Designing a nanobody against a STAS/SEC14 domain-containing protein

The target is a STAS/SEC14 domain-containing protein from Pseudomonadota.

Target sequence: MDYQLTLVEKPGYLHAIATGSNSRETVALYLMQGLKECEARGCRRVLIESRLEGPRLPPWDTFEIASWHARLDQGIFDAIAYVDAKAPADMLDFVENVTSSRGLPLRVFPSAAAAEQWLASTLDEANAPPAMTGQNA

Starting nanobody, numbered sequentially along the chain: EVQLVESGGGLVQAGGSLRLFCAASGFTVRDYNMAWLRQAPGKRREWVALILLNGKTYYADSVKDRFTISRDNAKNTVSLQMNSLKPEDTAIYFCARDSDGEGFLWGQGTQVTVSS

Predicted structure:
Amino acid sequence: MDYQLTLVEKPGYLHAIATGSNSRETVALYLMQGLKECEARGCRRVLIESRLEGPRLPPWDTFEIASWHARLDQGIFDAIAYVDAKAPADMLDFVENVTSSRGLPLRVFPSAAAAEQWLASTLDEANAPPAMTGQNA
Amino acid sequence: EVQLVESGGGLVQAGGSLRLFCAASGFTVRDYNMAWLRQAPGKRREWVALILLNGKTYYADSVKDRFTISRDNAKNTVSLQMNSLKPEDTAIYFCARDSDGEGFLWGQGTQVTVSS
Repeated sequence: MDYQLTLVEKPGYLHAIATGSNSRETVALYLMQGLKECEARGCRRVLIESRLEGPRLPPWDTFEIASWHARLDQGIFDAIAYVDAKAPADMLDFVENVTSSRGLPLRVFPSAAAAEQWLASTLDEANAPPAMTGQNA
Repeated sequence: EVQLVESGGGLVQAGGSLRLFCAASGFTVRDYNMAWLRQAPGKRREWVALILLNGKTYYADSVKDRFTISRDNAKNTVSLQMNSLKPEDTAIYFCARDSDGEGFLWGQGTQVTVSS
């Protein structure tokens, strides 16, 4: 396998870390593996952290993968945080916009620490009295 | 009866402009991410432009700053304004609707030919 997915159970979410080579195949495979692992554990909150090496995918490949997962992941997750420190900010913005346009509860972050803070805040909001909170576009 | 029909293609000199239109029937373009792709003879189909539900737009590097994708919800159309056309822009241009679980919906395409 040209990649490895490491799973770390955290309070309130699963932390999935992908290492290896960045390619259309490895990205599609690790995302599918992550989905299956979350389903098997009944985990509805995930931090996906890409540490894959190499050039990031072209925009259309990125769109197709994000679009496919937005359909497959419907109803499975309450929150998805995505981290890829090697990705350009405009690519991360693109991923977030494509997935959120399909209703997937995904946000992108520059670091795992920022992602963890957001995951904690969405859990607190889920348990808070009914009051609307803002969300990023 | 769900379909996409492209129009507006033709022959134009390099440096010229064309506007392509994509008319949708059987669904509302507002509800889908919409794209333009193109295929030159003997080449693979390549992505050109994308417009998301929230109105954000994205472009292939080869057409950025020359092409503009837009959506007209009242007419249920998507358009592609193509400026500063180059011979390498010669292709059949296809409108595409994002997948709803059964794959992308494609139009028949419209030919754009850019002469030197």

All structures here are computer models, and the effects on binding are predicted from them, not measured.

1. The first round makes the change Ala35Pro in the binder's CDR1, and the variant scores above the starting design. Both residues pack against target Trp60, so the contacts alone do not explain the gain. Proline's ring may fit the indole more closely or steady the backbone. This variant becomes the baseline, the design on which further changes are made.

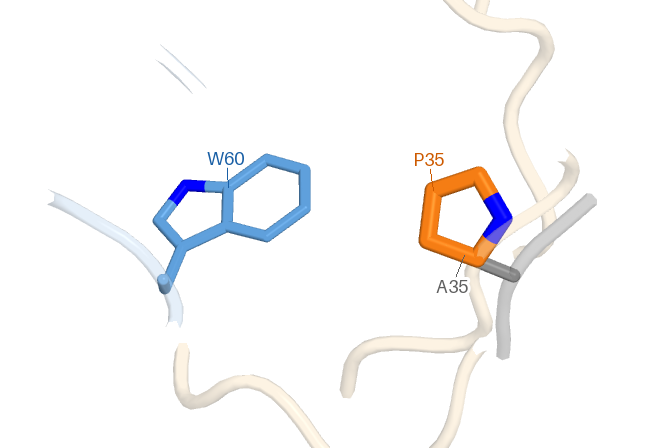
Ala35Pro beside target Trp60, with the old side chain gray, the new one orange and the target blue. Dashes in these pictures mark polar contacts in a single prediction; the discussion ignores those that don't recur across predictions.

2. Leu50Asn in CDR2 and Gly101Arg in CDR3 together score far below the baseline. Leu50 lies against target Phe63 and Phe94, while Gly101 only grazes target Arg71. The variant cannot be placed reliably on the target. A polar amide among aromatic rings and a positive charge near an arginine are both plausible liabilities, and neither is kept.

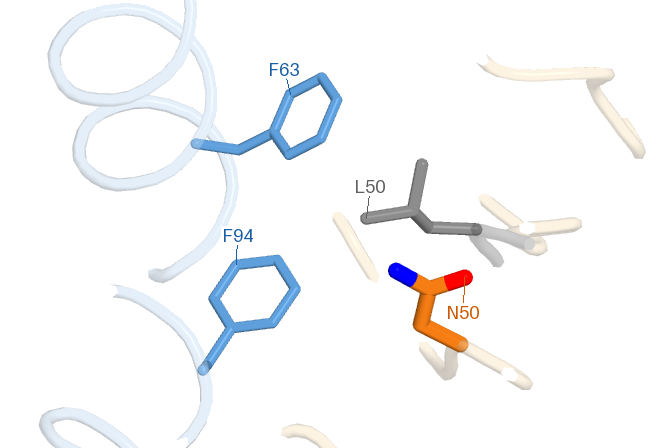
Leu50Asn with target Phe63 and Phe94.

3. With Leu50Tyr and the CDR3 change Asp98Ile, the design again scores far below the baseline and is discarded. Its binding position is uncertain. Isoleucine cannot reproduce the aspartate's hydrogen bond to target Ser67, and tyrosine may crowd target Phe63 and Phe94, but the two effects cannot be separated.

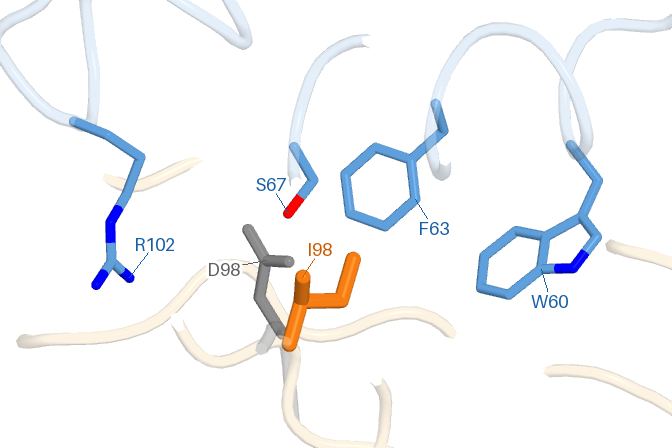
Asp98Ile, overlaid on the baseline pose, with target Trp60, Phe63, Ser67 and Arg102.

4. This round combines Asn33His in CDR1 with Asp98Glu and Phe104Ile in CDR3, and scores above the baseline. His33 still touches target Phe63, but its hydrogen bond goes to the backbone of target Val98 instead of target Ser101. The longer Glu98 exchanges a hydrogen bond to target Ser67 for a salt bridge with target Arg102. Ile104 leaves target Phe63 while staying against Trp60 and Glu64. Nearby, binder Leu53 and the backbone of binder Asp31 also engage Arg102. A better grip on this arginine may explain the gain, and all three changes carry forward.

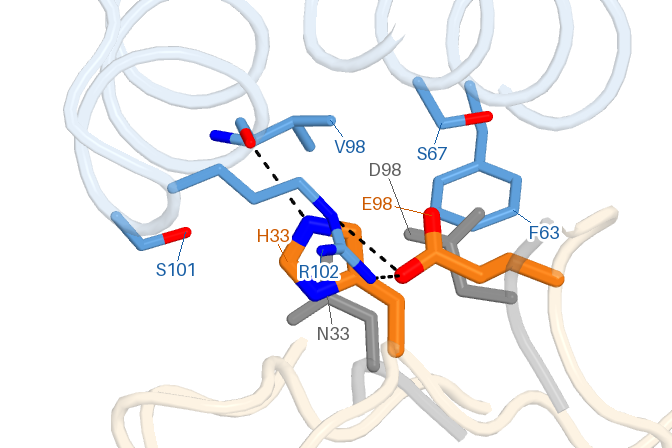
Asn33His and Asp98Glu with target Phe63, Ser67, Val98, Ser101 and Arg102.

5. His33Tyr, Leu53His and Glu98Leu, one in each CDR, score far below the new baseline and are dropped. No dependable model of the complex emerges. Leucine cannot form Glu98's salt bridge with target Arg102, and the other changes may disturb packing around target Phe63 and Ser101.

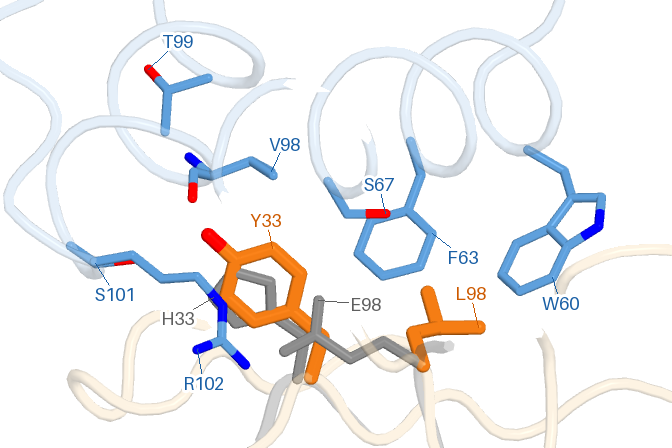
His33Tyr and Glu98Leu, overlaid on the baseline pose, near target Phe63, Val98 and Arg102.

6. A variant carrying Leu52Arg and Tyr58Leu in CDR2, plus Gly101Asn, also scores far below the baseline, which stands. Its placement is unresolved, so only the old contacts offer clues. Arginine puts a charge where Leu52 meets target Asn97 and Val98. Leucine at 58 lacks both the ring that rests on target Phe94 and a hydroxyl for bonding to Asn97.

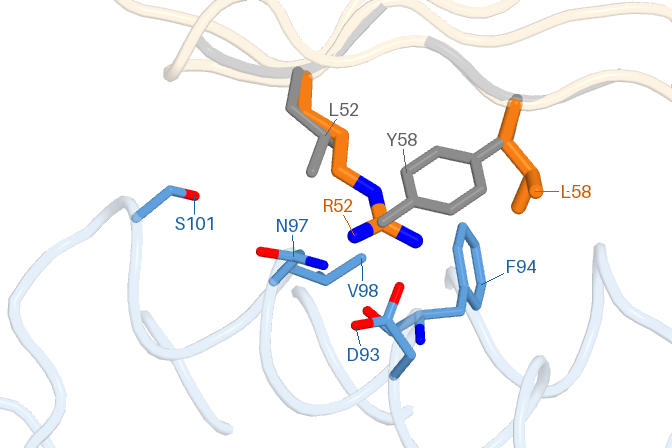
Leu52Arg and Tyr58Leu, overlaid on the baseline pose, near target Phe94, Asn97 and Val98.

7. Leu52Ser with Gly101Pro scores far below the baseline. Ser52 hydrogen-bonds to target Asn97 but gives up leucine's packing on that residue and target Val98. Pro101, like glycine, merely brushes target Arg71. New polar links from binder Asn54 and Lys56 do not compensate. Either lost packing or a proline-constrained CDR3 could be responsible, and both changes are left behind.

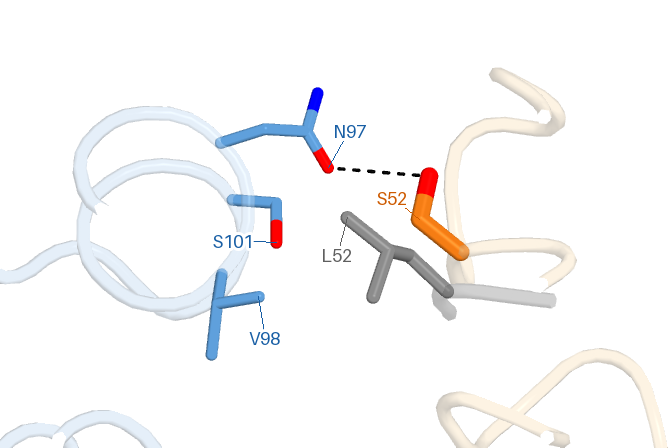
Leu52Ser with target Asn97, Val98 and Ser101.

8. Introducing His33Phe, Tyr58Met and Gly101Asp gives a design that scores far below the baseline and is set aside. It has no trustworthy docked position. The side chains of phenylalanine and methionine are unsuited to replacing the hydrogen bonds to the target's Val98 backbone and Asn97, which may contribute.

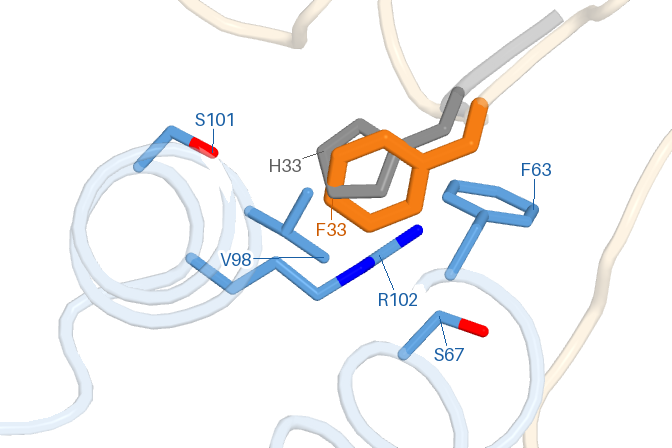
His33Phe, overlaid on the baseline pose, near target Phe63, Val98 and Ser101.

9. On its own, Leu53Tyr in CDR2 scores far below the baseline. Tyrosine keeps contact with target Ser101 and adds a hydrogen bond to its backbone, but no longer packs against target Arg102. Binder Leu52 also loses target Val98, and binder Asn54 loses Ser101. The larger ring appears to unsettle its neighbours, so leucine stays.

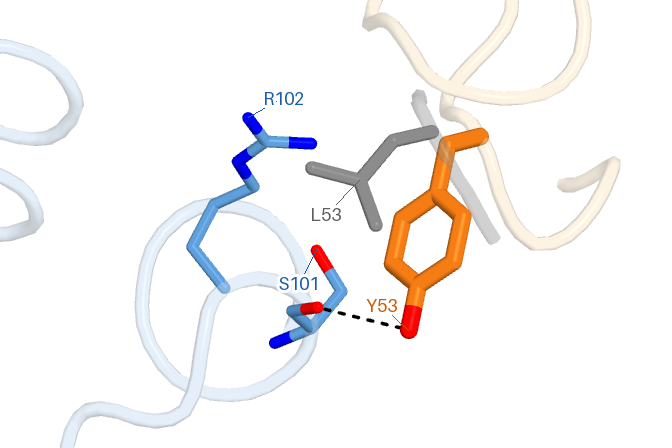
Leu53Tyr with target Ser101 and Arg102.

10. Pairing Asp31Asn in CDR1 with Leu50Thr yields a variant that scores above the baseline. Asn31 preserves the backbone hydrogen bond to target Arg102. The smaller Thr50 touches target Phe63 but not Phe94. Meanwhile, binder His33 gains packing on target Val98, binder Pro35 reaches Phe63, and binder Lys56 forms a salt bridge with target Asp93. Less bulk at 50 may let the surfaces settle together, although neither change is tested alone. Both enter the baseline.

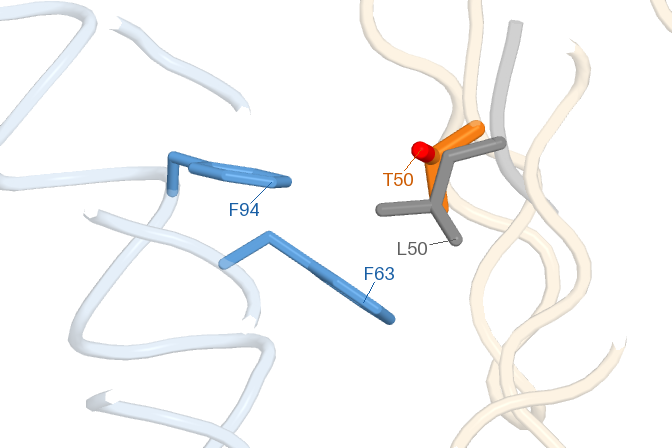
Leu50Thr with target Phe63 and Phe94.

11. Lys56Thr in CDR2 and Ile104Leu score far below this baseline and are not retained. The short, neutral threonine loses the salt bridge with target Asp93 and scarcely reaches target Asn97. Leu104 holds on to target Trp60 but loses Glu64. Either loss could matter.

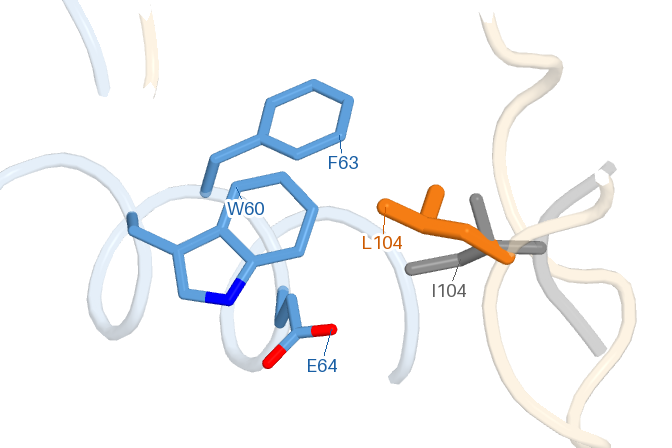
Ile104Leu with target Trp60, Phe63 and Glu64.

12. The single change Pro35Ile scores far below the baseline. Both side chains meet target Trp60 and Phe63, so no lost partner accounts for the drop. Proline, which stays, has now outscored both a smaller and a larger nonpolar residue, suggesting that its compact shape or backbone restraint is what counts.

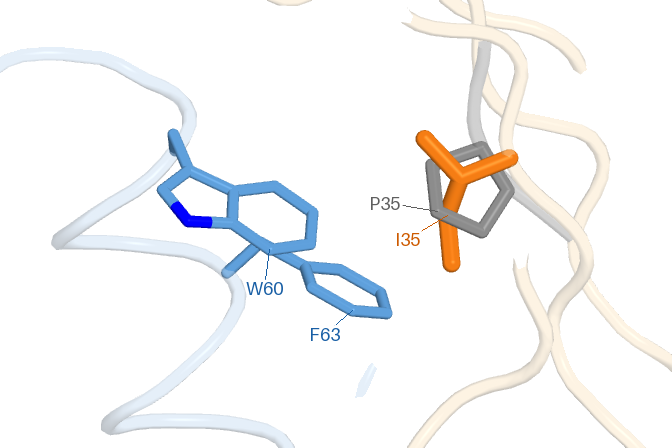
Pro35Ile with target Trp60 and Phe63.

13. His33Asn, Glu98Asp and Ile104Phe restore three starting residues, and the result scores far below the baseline. Asn33 bonds to target Ser101 and abandons target Val98, while binder Asn31 loses its backbone bond to target Arg102. Salt bridges from Asp98 to target Arg71 and Arg102 do not make up the difference, nor does Phe104's renewed contact with target Phe63. The trio from round 4 remains.

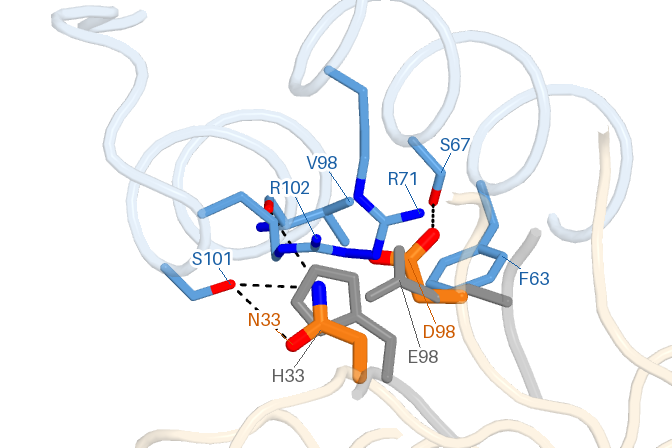
His33Asn and Glu98Asp near target Phe63, Arg71, Val98, Ser101 and Arg102.

14. With Leu53Ile and Glu98Asp, the design scores about level with the baseline, which is retained. Asp98 keeps glutamate's partners and adds a salt bridge with target Arg71. Ile53 contacts target Arg102 but not Ser101. Binder Asn31 loses its bond to Arg102, and binder Pro35 leaves target Phe63. These conservative changes may each be tolerated, or their effects may cancel.

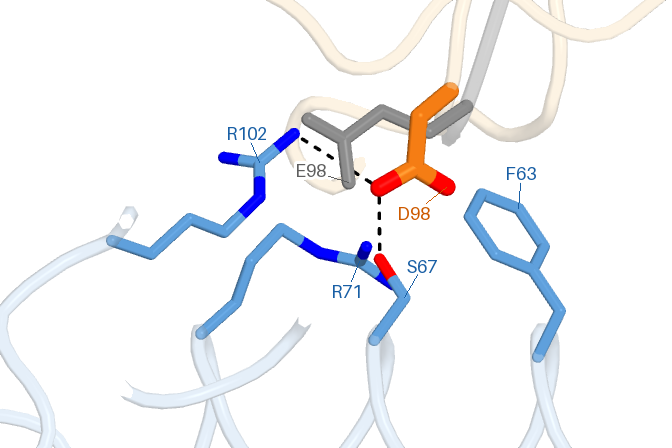
Glu98Asp with target Phe63, Ser67, Arg71 and Arg102.

15. The combination of Pro35Ala, Lys56Arg and Glu98Asp scores below the baseline and is not adopted. Ala35 falls short of target Phe63, and Arg56, though still positive, makes no salt bridge with target Asp93. Asp98 retains glutamate's contacts, so the other two changes are the likelier causes.

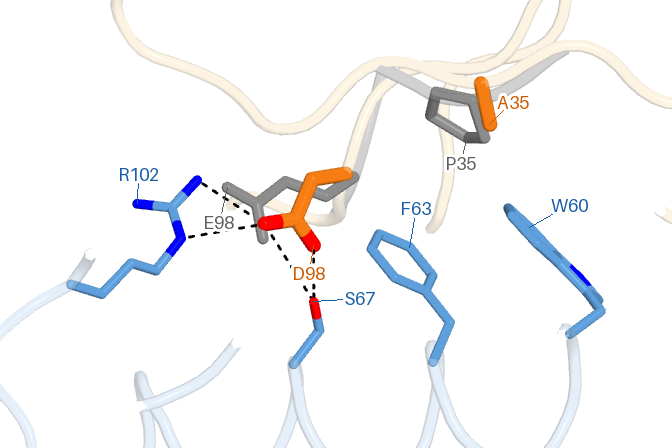
Glu98Asp and Pro35Ala with target Trp60, Phe63, Ser67 and Arg102.

16. When His33Asp accompanies Glu98Asp, the variant scores far below the baseline and is discarded. Both aspartates pair with target Arg102, but binder Asn31 and Leu53 lose their hold on it. Position 33 also loses target Val98, and position 98 loses target Ser67. Since round 14 accommodates Asp98, replacing histidine is probably the larger cost, perhaps worsened by bringing two acids together.

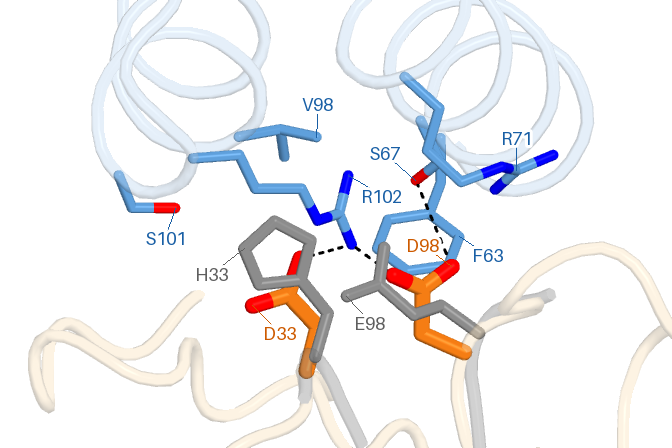
His33Asp and Glu98Asp near target Phe63, Ser67, Val98 and Arg102.

17. Asn31Asp, Tyr58Phe and Gly101Leu score far below the baseline, leaving it unchanged. Asp31 keeps the backbone bond to target Arg102. Phe58 still rests on target Phe94 but, lacking a hydroxyl, loses the hydrogen bonds to target Asp93 and Asn97. Leu101 gains packing on target Trp68 and Leu72. The missing hydroxyl is a plausible cause, as is the loss of glycine's flexibility.

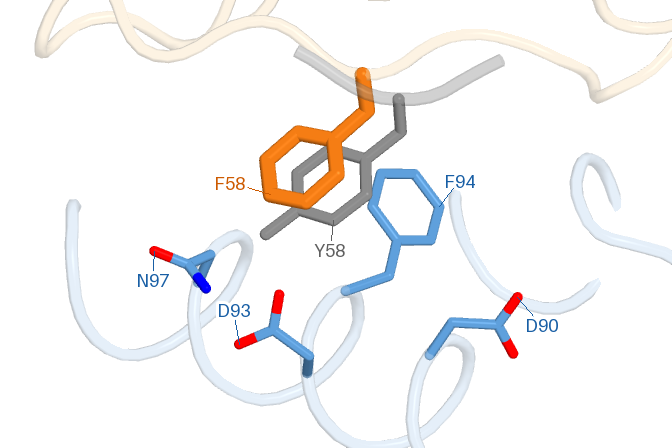
Tyr58Phe with target Asp90, Asp93, Phe94 and Asn97.

The best design is the one from round 10, carrying Asp31Asn, Asn33His, Ala35Pro, Leu50Thr, Asp98Glu and Phe104Ile. It scores far above the start, and its interface is predicted with confidence.

Final sequence: EVQLVESGGGLVQAGGSLRLFCAASGFTVRNYHMPWLRQAPGKRREWVATILLNGKTYYADSVKDRFTISRDNAKNTVSLQMNSLKPEDTAIYFCARESDGEGILWGQGTQVTVSS

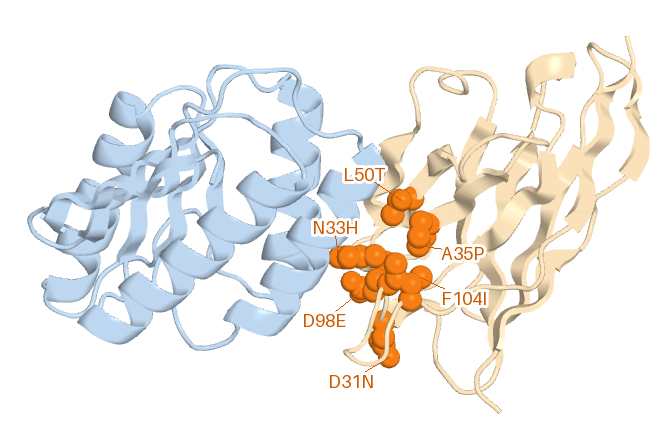
The final complex, with the target pale blue, the binder pale orange and side chains that differ from the start as orange spheres.

The predictions favor a binder that covers the target's helical Trp60 and Phe63 with compact side chains: Pro35, Thr50 and Ile104, supported by framework Leu37, Trp47 and Trp106. Of these, only proline's benefit is isolated by single changes. They also favor binder His33 against target Val98, and an acid at binder position 98 facing target Arg102. In CDR2, they favor aliphatic residues at 52 and 53, Lys56 paired with target Asp93, and Tyr58 bonded to target Asp93 and Asn97.

The predictions argue against isoleucine at 35, tyrosine at 53, and trading close packing for extra polar contacts. Every variant that removes the acid at 98 or replaces binder Gly101 also scores far below its baseline, although always alongside other changes, so both are best kept as a precaution.